Designing a minibinder against an LprI-like domain

A tyrosine stands on one helix of the target site, with a lysine just beyond it and a proline and a valine on the neighbouring helix. The target is the lysozyme inhibitor LprI-like N-terminal domain-containing protein from Rhodobacterales, and the binder is a 73-residue minibinder. All structures and binding effects described here are computed, not measured.

Target sequence: MRFVFALMALMGIGVGSAGAQDISFTMAPTQVCLAEAEGAVRFDCIGTAAQYCMSKPSGGSTVGMGFCLGRELGEWDDRLNAAYAELRRVEQLVMDEAERMELRVPDTVLALREMQRAWIRFRDASCAYEFSTWGGGTGGGPANAACLLDLTGRQALRLEDRLQERRR

Starting binder: MTFEELERRLRRSPNPLKPNERYLEGLREWFDHEFGDDADVTVEEFLRSFAEFLGFVAPGRMTLKKLREVLAD

This is the structural model for those sequences.
Amino acid sequence: MRFVFALMALMGIGVGSAGAQDISFTMAPTQVCLAEAEGAVRFDCIGTAAQYCMSKPSGGSTVGMGFCLGRELGEWDDRLNAAYAELRRVEQLVMDEAERMELRVPDTVLALREMQRAWIRFRDASCAYEFSTWGGGTGGGPANAACLLDLTGRQALRLEDRLQERRR
Amino acid sequence: MTFEELERRLRRSPNPLKPNERYLEGLREWFDHEFGDDADVTVEEFLRSFAEFLGFVAPGRMTLKKLREVLAD
């Protein structure tokens, strides 16, 4: 969709990066954490796979941290995009039914799109602020990636929950 | 020990602390990532690596103590 993909290229995800070739990533730690978490406790699971990845040899370097955080961010971005697309489709069906029944109701499809656009701006601004507090230090890149990861994971879970509610 | 042997023992546990299907799916992904596809590892190597893994996930119903009991055949 239209989420954060330029940052992935900046984090050195590529065949030519020697540091990236020495580090392997699996989403399993986050998946296992989520399998036993409910409600708000699930937010604590975000980043678990990245932390496991960063614990491996070379994962603790700035390049390694960027790779690990970016990989889990990509997983959550995929989940967010999937949840948003399905939720938009469900809301469109609701709006079509309301139109067929000649009901005047708030436009949930428009509201969903406007909410998601505002959330993207909030996320990007929030993480730009986080990055700025590092004063140009080498920890800024990983801090920005960690910020994007946390906010994207939280939004993905929130939209997945809304989707479950709307399908009842 | 292969993942299939581990899974079989976990599913056969008479204890109500059996892992759910999502947990087993994630555990298989981790096992294959850590040891390779179709790996056959010793119980001790598995437990050492799994202890490290558990340090990153919140403790759940699966603990090293219970796992040692399940694998103590």

The binder meets the site through its second and third helices and nearby loops. Each variant is made from, and compared with, the best design so far, called the template. Replaced residues always belong to the binder, and the residues they contact belong to the target.

1. The first variant is Leu27→Phe + Glu34→Asp + Val57→Met. Leu27 grazes Val32, Glu34 hydrogen-bonds to Tyr52 and forms a salt bridge with Lys56, and Val57 rests on Pro29 and Cys33. Predicted binding comes out far weaker than for the template, with no reliable pose. The shorter aspartate may fail to reach glutamate's partners, though either bulkier replacement could also interfere.

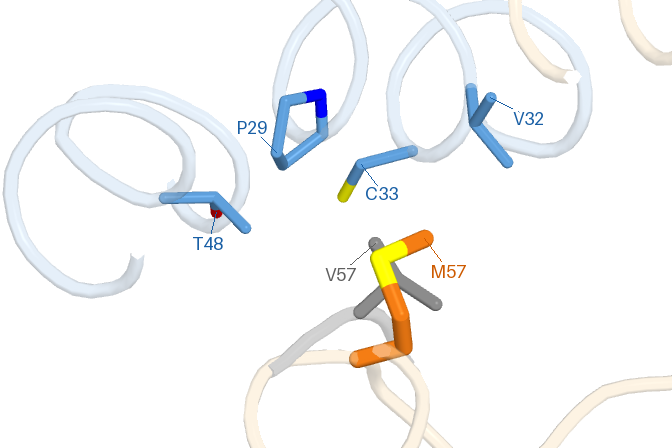
Val57→Met near target Pro29, Val32, Cys33 and Thr48, with the old side chain gray, the new one orange and target residues blue. Throughout, dashed lines are the polar contacts of just the one model drawn; only those that persist from model to model count as bonds in the text.

2. In Asn20→Leu + Phe56→His + Arg61→Gln, the original residues respectively hydrogen-bond to the Ala35 backbone, lie against Gln51, Tyr52 and Ser55, and pair with Glu36. The variant is expected to fall far short of the template. His56 keeps Gln51 and Tyr52, but Leu20 and Gln61 make no lasting contact. Binder Arg22 and Tyr23 pick up Glu36, apparently without making good the lost polar anchors.

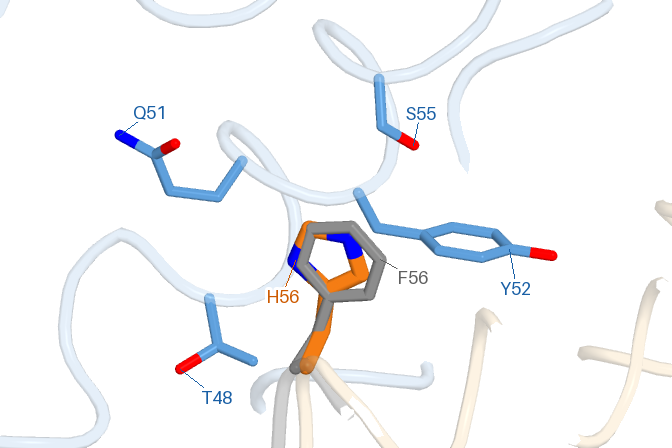
Phe56→His beside target Gln51, Tyr52 and Ser55.

3. Next is Glu29→Asp + Glu52→Thr + Arg61→Phe. Glu29 hydrogen-bonds to Thr26 and touches Ala28, Glu52 brushes Lys56, and Arg61 holds Glu36. These replacements are predicted to make binding much worse. Asp29 loses the hydrogen bond, probably for lack of reach, and Thr52 only skims Tyr52. Phe61 keeps the backbone bond to Glu36 but cannot form a salt bridge.

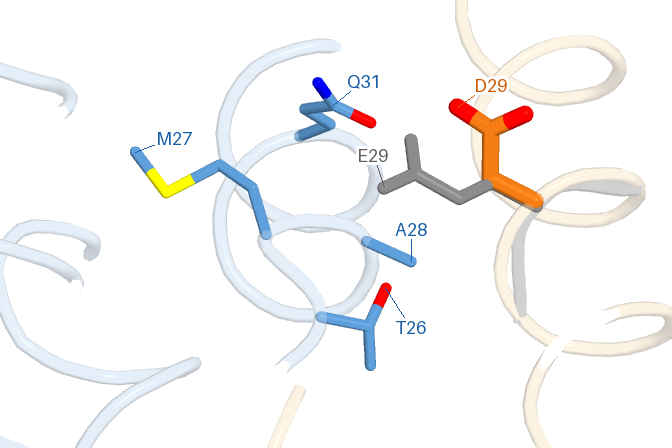
Glu29→Asp near target Thr26, Ala28 and Gln31.

4. Phe53→Trp + Phe56→Val + Gly60→Tyr alters both phenylalanines that contact Tyr52, along with a glycine at the fringe of Glu36. Phe53 also covers Pro29 and Val32. With these installed, the model gives a far inferior binder and no dependable pose. Tryptophan may crowd its niche, while valine may leave a gap.

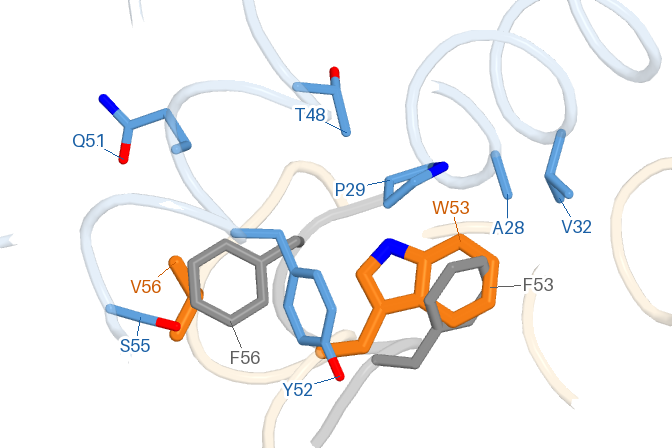
Phe53→Trp + Phe56→Val with target Pro29, Val32, Gln51, Tyr52 and Ser55.

5. Leu27→Arg + Glu34→Phe + Arg61→Phe replaces a leucine bordering Val32 and the residues paired with Lys56 and Glu36. As a result, much predicted affinity is lost, and the binder cannot be placed with confidence. Removing both salt bridges while bringing a charge near a nonpolar valine is a plausible cause.

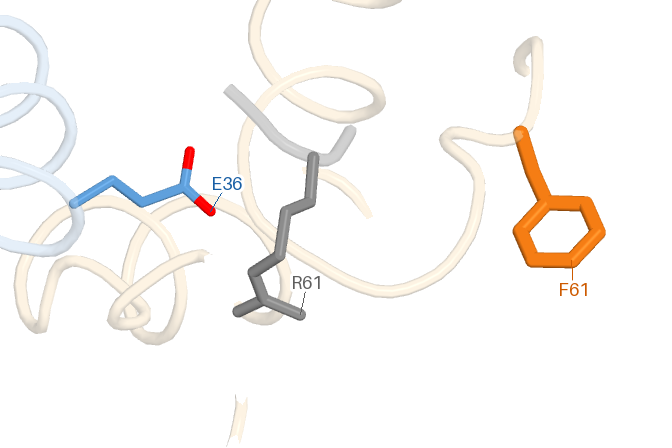
Arg61→Phe beside target Glu36, with the variant laid onto the earlier design's pose.

6. The next variant is Trp30→Ile + His33→Asp + Arg61→Trp. Trp30 both packs against and hydrogen-bonds to Tyr52, His33 bonds to Ser24 and touches Thr26, and Arg61 engages Glu36. Computed binding comes out far weaker, without a settled pose. Isoleucine has neither the flat face nor the donor of an indole, which may matter, although its effect is not isolated.

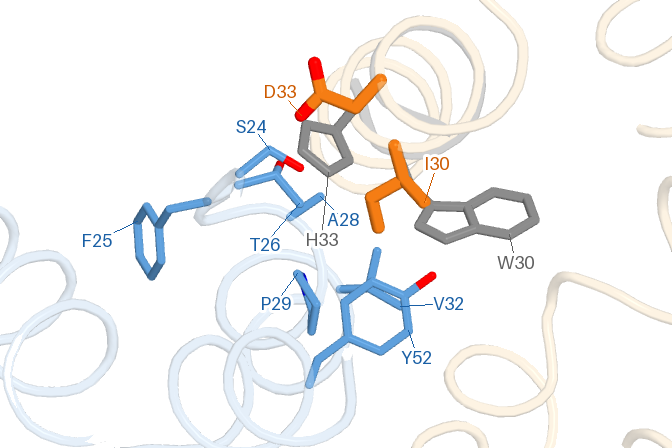
Trp30→Ile + His33→Asp near target Ser24, Thr26 and Tyr52, laid onto the earlier design's pose.

7. Asn20→Tyr + Leu27→Phe + His33→Thr changes the residues facing Ala35, Val32 and the Ser24 loop. The variant is expected to bind far less well than the template. Phe27 now packs against Val32 and binder Tyr23 bonds to Glu36, but Tyr20 disengages and Thr33 keeps only Thr26. The lost hydrogen bonds to Ala35 and Ser24 probably outweigh the gains.

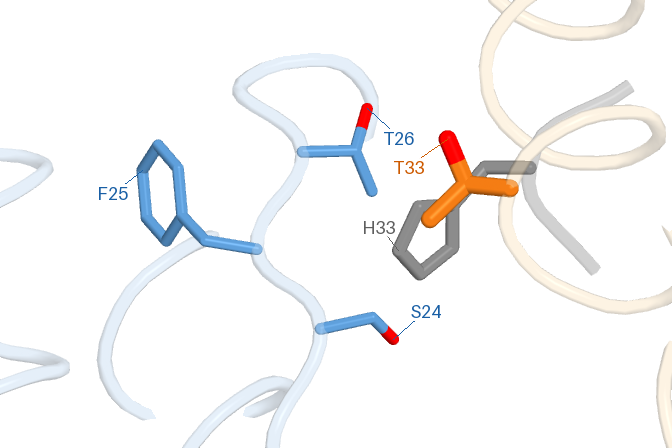
His33→Thr beside target Ser24, Phe25 and Thr26.

8. In Glu29→Arg + His33→Asn + Ala58→Val, the first two positions contact Thr26, and the alanine lightly touches Cys33. The replacements make modelled binding much worse. Arg29 trades Thr26 for a hydrogen bond to Gln31 and packing on Met27 and Ala28. Asn33 still bonds to Ser24, and Val58 merely grazes Glu36. Keeping the Ser24 bond therefore seems insufficient by itself.

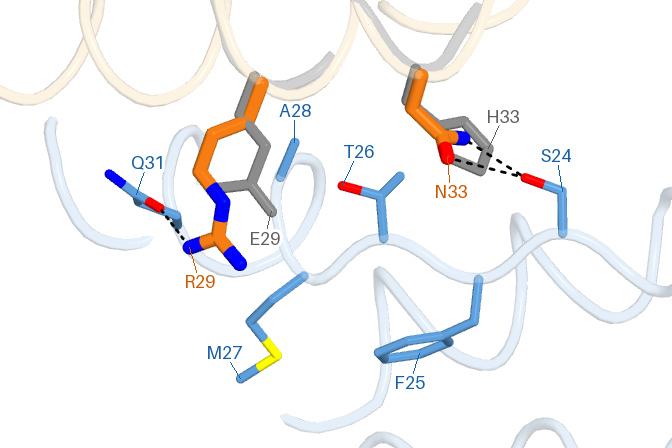
Glu29→Arg + His33→Asn with target Ser24, Thr26, Met27, Ala28 and Gln31.

9. Phe53→Leu + Gly60→Asn + Arg61→Tyr changes the ring over Pro29, Val32 and Tyr52, and the loop residues facing Glu36. The prediction is for a far inferior binder. Leu53 retains Pro29 and Tyr52 but gives up Val32, and Asn60 remains marginal. Tyr61 leans on Glu36 with neither the backbone bond nor the salt bridge, so a loosened loop may be responsible.

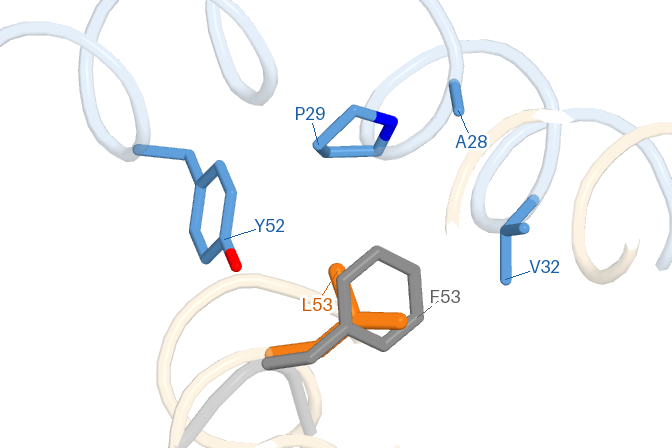
Phe53→Leu near target Pro29, Val32 and Tyr52.

10. Glu29→Asp + His33→Asn + Phe56→Met shortens two partners of Thr26 and replaces the ring against Gln51, Tyr52 and Ser55. Computed affinity drops steeply, and no trustworthy pose emerges. Weakening the hold on the target's loop while removing a ring from Tyr52 could explain this.

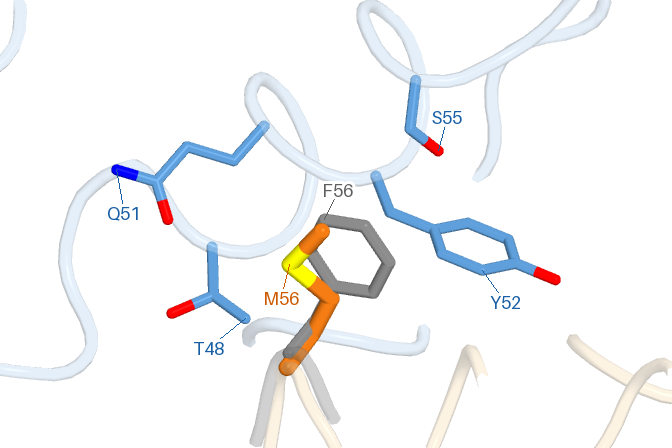
Phe56→Met beside target Gln51, Tyr52 and Ser55.

11. Gly26→Ala + Phe53→Asp + Gly60→Leu enlarges glycines lying close to Val32 and Glu36, and replaces the ring covering Pro29, Val32 and Tyr52. Binding is predicted to be far weaker than for the template, and the pose is unresolved. Aspartate is the likeliest cause, since burying a carboxylate against nonpolar surface is costly.

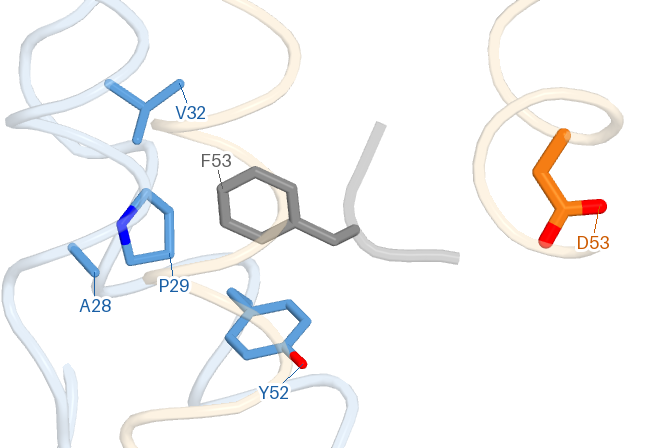
Phe53→Asp near target Pro29, Val32 and Tyr52, laid onto the earlier design's pose.

12. In His33→Phe + Phe53→Leu + Ala58→Pro, the original residues respectively bond to Ser24, cover Pro29, Val32 and Tyr52, and graze Cys33. The variant is expected to surpass the template, and takes its place with all three replacements. Phe33 forgoes the hydrogen bond but spreads across Ser24, Phe25 and Thr26, suggesting that this loop rewards a broad ring. Pro58 packs against Cys33 and may stiffen the binder's loop. Leu53 holds Pro29 and Tyr52 as in variant 9, so it was probably not the main problem there.

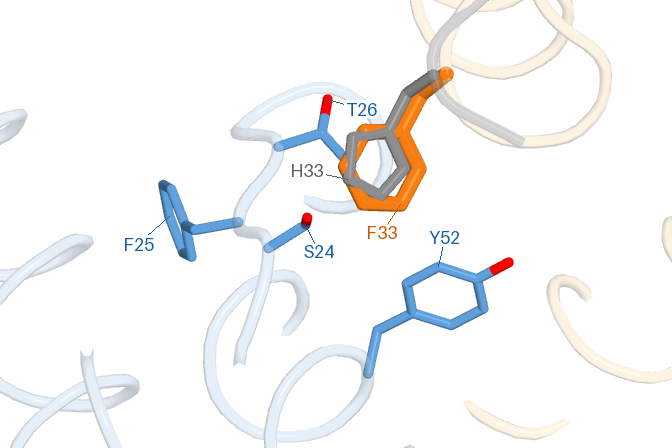
His33→Phe beside target Ser24, Phe25 and Thr26.

13. Phe33→Leu + Leu53→Trp + Pro58→Val revisits those positions, now resting on the Ser24 loop, on Pro29 and Tyr52, and on Cys33. The changes are predicted to make binding much worse, leaving no credible pose. As in variant 4, tryptophan may be too large at position 53, though losing the phenyl ring or the proline could contribute.

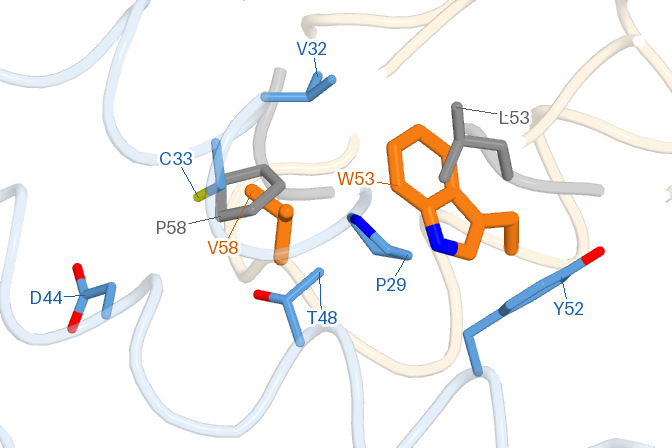
Leu53→Trp + Pro58→Val with target Pro29, Cys33, Asp44 and Tyr52.

14. Gly26→Ala + Leu54→Glu + Lys66→Asp combines a glycine skirting Ala28, Gln31 and Val32 with two residues lacking steady target contact. The model yields a roughly equivalent binder, and the template stays. Ala26 packs against Gln31 and Val32, and binder Val57 also reaches Val32, while the new acids stay clear of the target. The added packing brings no evident net gain.

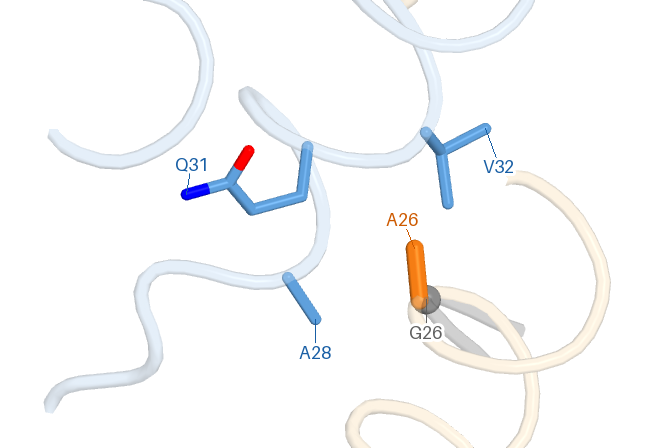
Gly26→Ala near target Ala28, Gln31 and Val32.

15. Next comes Tyr23→Glu + Leu27→Tyr + Val57→Leu. Tyr23 lies across Val32, Ala35 and Glu36, Leu27 brushes Val32, and Val57 sits on Cys33. Predicted affinity is essentially neither gained nor lost, so the template stands. Glu23 keeps only Ala35 and brings a like charge near Glu36, while Tyr27 packs against Val32 and Leu57 retains Cys33. Gains and losses may cancel.

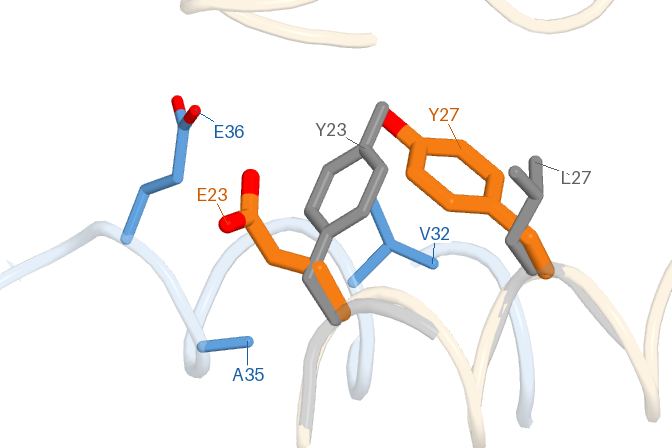
Tyr23→Glu + Leu27→Tyr beside target Val32, Ala35 and Glu36.

16. In Phe56→His + Pro59→His + Gly60→Pro, Phe56 starts against Gln51, Tyr52 and Ser55, Pro59 has no steady partner, and Gly60 grazes Glu36. Computed binding comes out stronger, and this becomes the template. His56 keeps Tyr52 and hydrogen-bonds to Ser55. His59 reaches Val41 and bonds to Asp44, which binder Pro58 now touches too. Pro60 adds little contact but may shape the loop. Binder Arg61 packs against Glu36 and loses its salt bridge, so that pairing appears dispensable here. Since His56 also appeared in variant 2, the gain may depend on the remodelled loop.

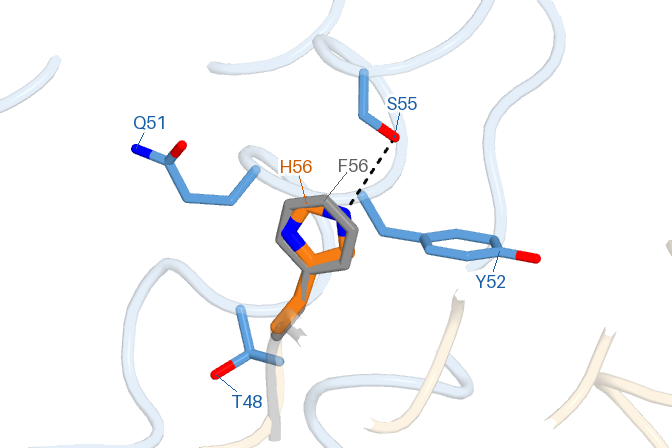
Phe56→His with target Gln51, Tyr52 and Ser55.

17. Arg22→Tyr + Leu53→Asp + Pro58→Asn replaces an arginine at the edge of Leu34 and Ala35, the leucine on Pro29 and Tyr52, and the proline on Cys33 and Asp44. The variant is expected to fall far short of the template, and finds no convincing pose. Echoing variant 11, a charge at position 53 probably disrupts the nonpolar contact.

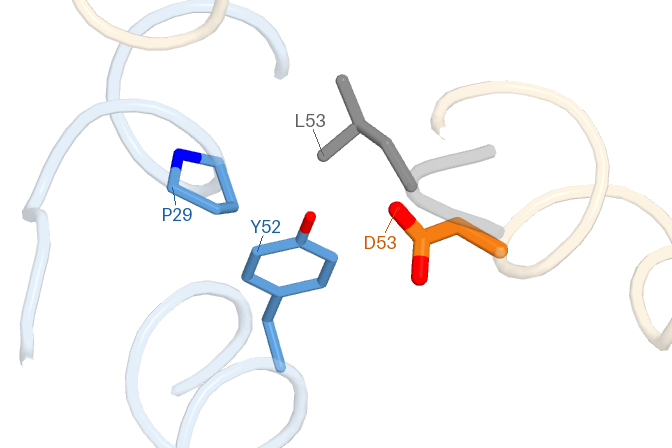
Leu53→Asp near target Pro29 and Tyr52, laid onto the earlier design's pose.

18. In Asn15→Glu + Glu34→Asn + His59→Phe, Asn15 has no lasting contact, Glu34 holds Tyr52 and Lys56, and His59 engages Val41 and Asp44. The replacements make predicted binding worse. Glu15 stays unengaged, Asn34 only brushes Tyr52, and Phe59 only brushes Asp44. Binder Glu52 takes up Lys56 and Tyr52, while Leu53 slips off that tyrosine. The lost hydrogen bonds likely account for the decline.

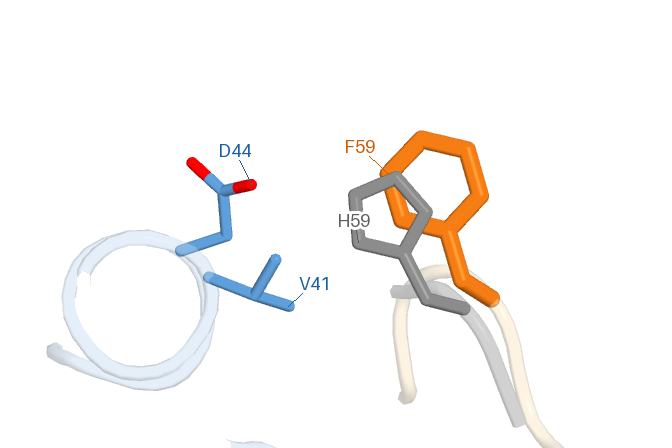
His59→Phe near target Val41 and Asp44.

The best design is variant 16, carrying His33→Phe + Phe53→Leu + Phe56→His + Ala58→Pro + Pro59→His + Gly60→Pro. It is predicted to bind far better than the starting design, with a confidently modelled interface.

Final binder: MTFEELERRLRRSPNPLKPNERYLEGLREWFDFEFGDDADVTVEEFLRSFAELLGHVPHPRMTLKKLREVLAD

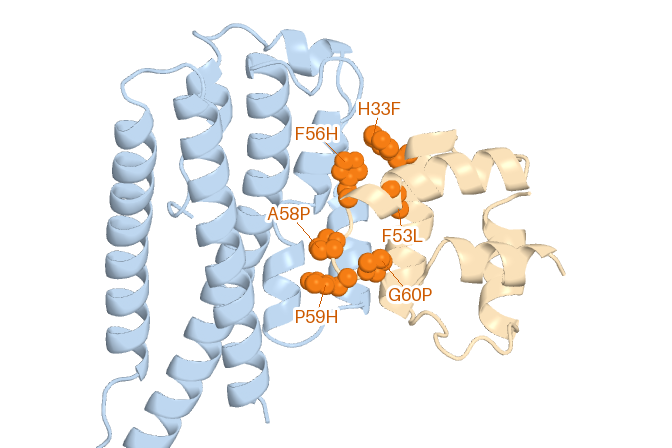
The final complex, with the target pale blue, the binder pale orange and side chains that differ from the start as orange spheres.

No replacement was tested alone, so individual preferences are inferences. The predictions favor surrounding target Tyr52 with binder Trp30, a long acid at 34 that also reaches target Lys56, a moderate hydrophobe at 53, and histidine at 56, which bonds to target Ser55. The target's Ser24–Thr26 loop suits a phenyl ring at binder 33 and a full-length glutamate at 29.

Across the site, the models favor binder Asn20 on the Ala35 backbone, Val57 and Pro58 against Cys33, and a hydrogen-bonding ring at 59 facing Asp44. Binder Arg61 and Met62 hold target Glu36 through backbone hydrogen bonds. Binder positions 23, 26 and 27 appear more forgiving. The predictions argue against aspartate or tryptophan at 53, shorter side chains at 29 and 34, and nonpolar replacements that give up the hydrogen bonds at 20, 30 and 59.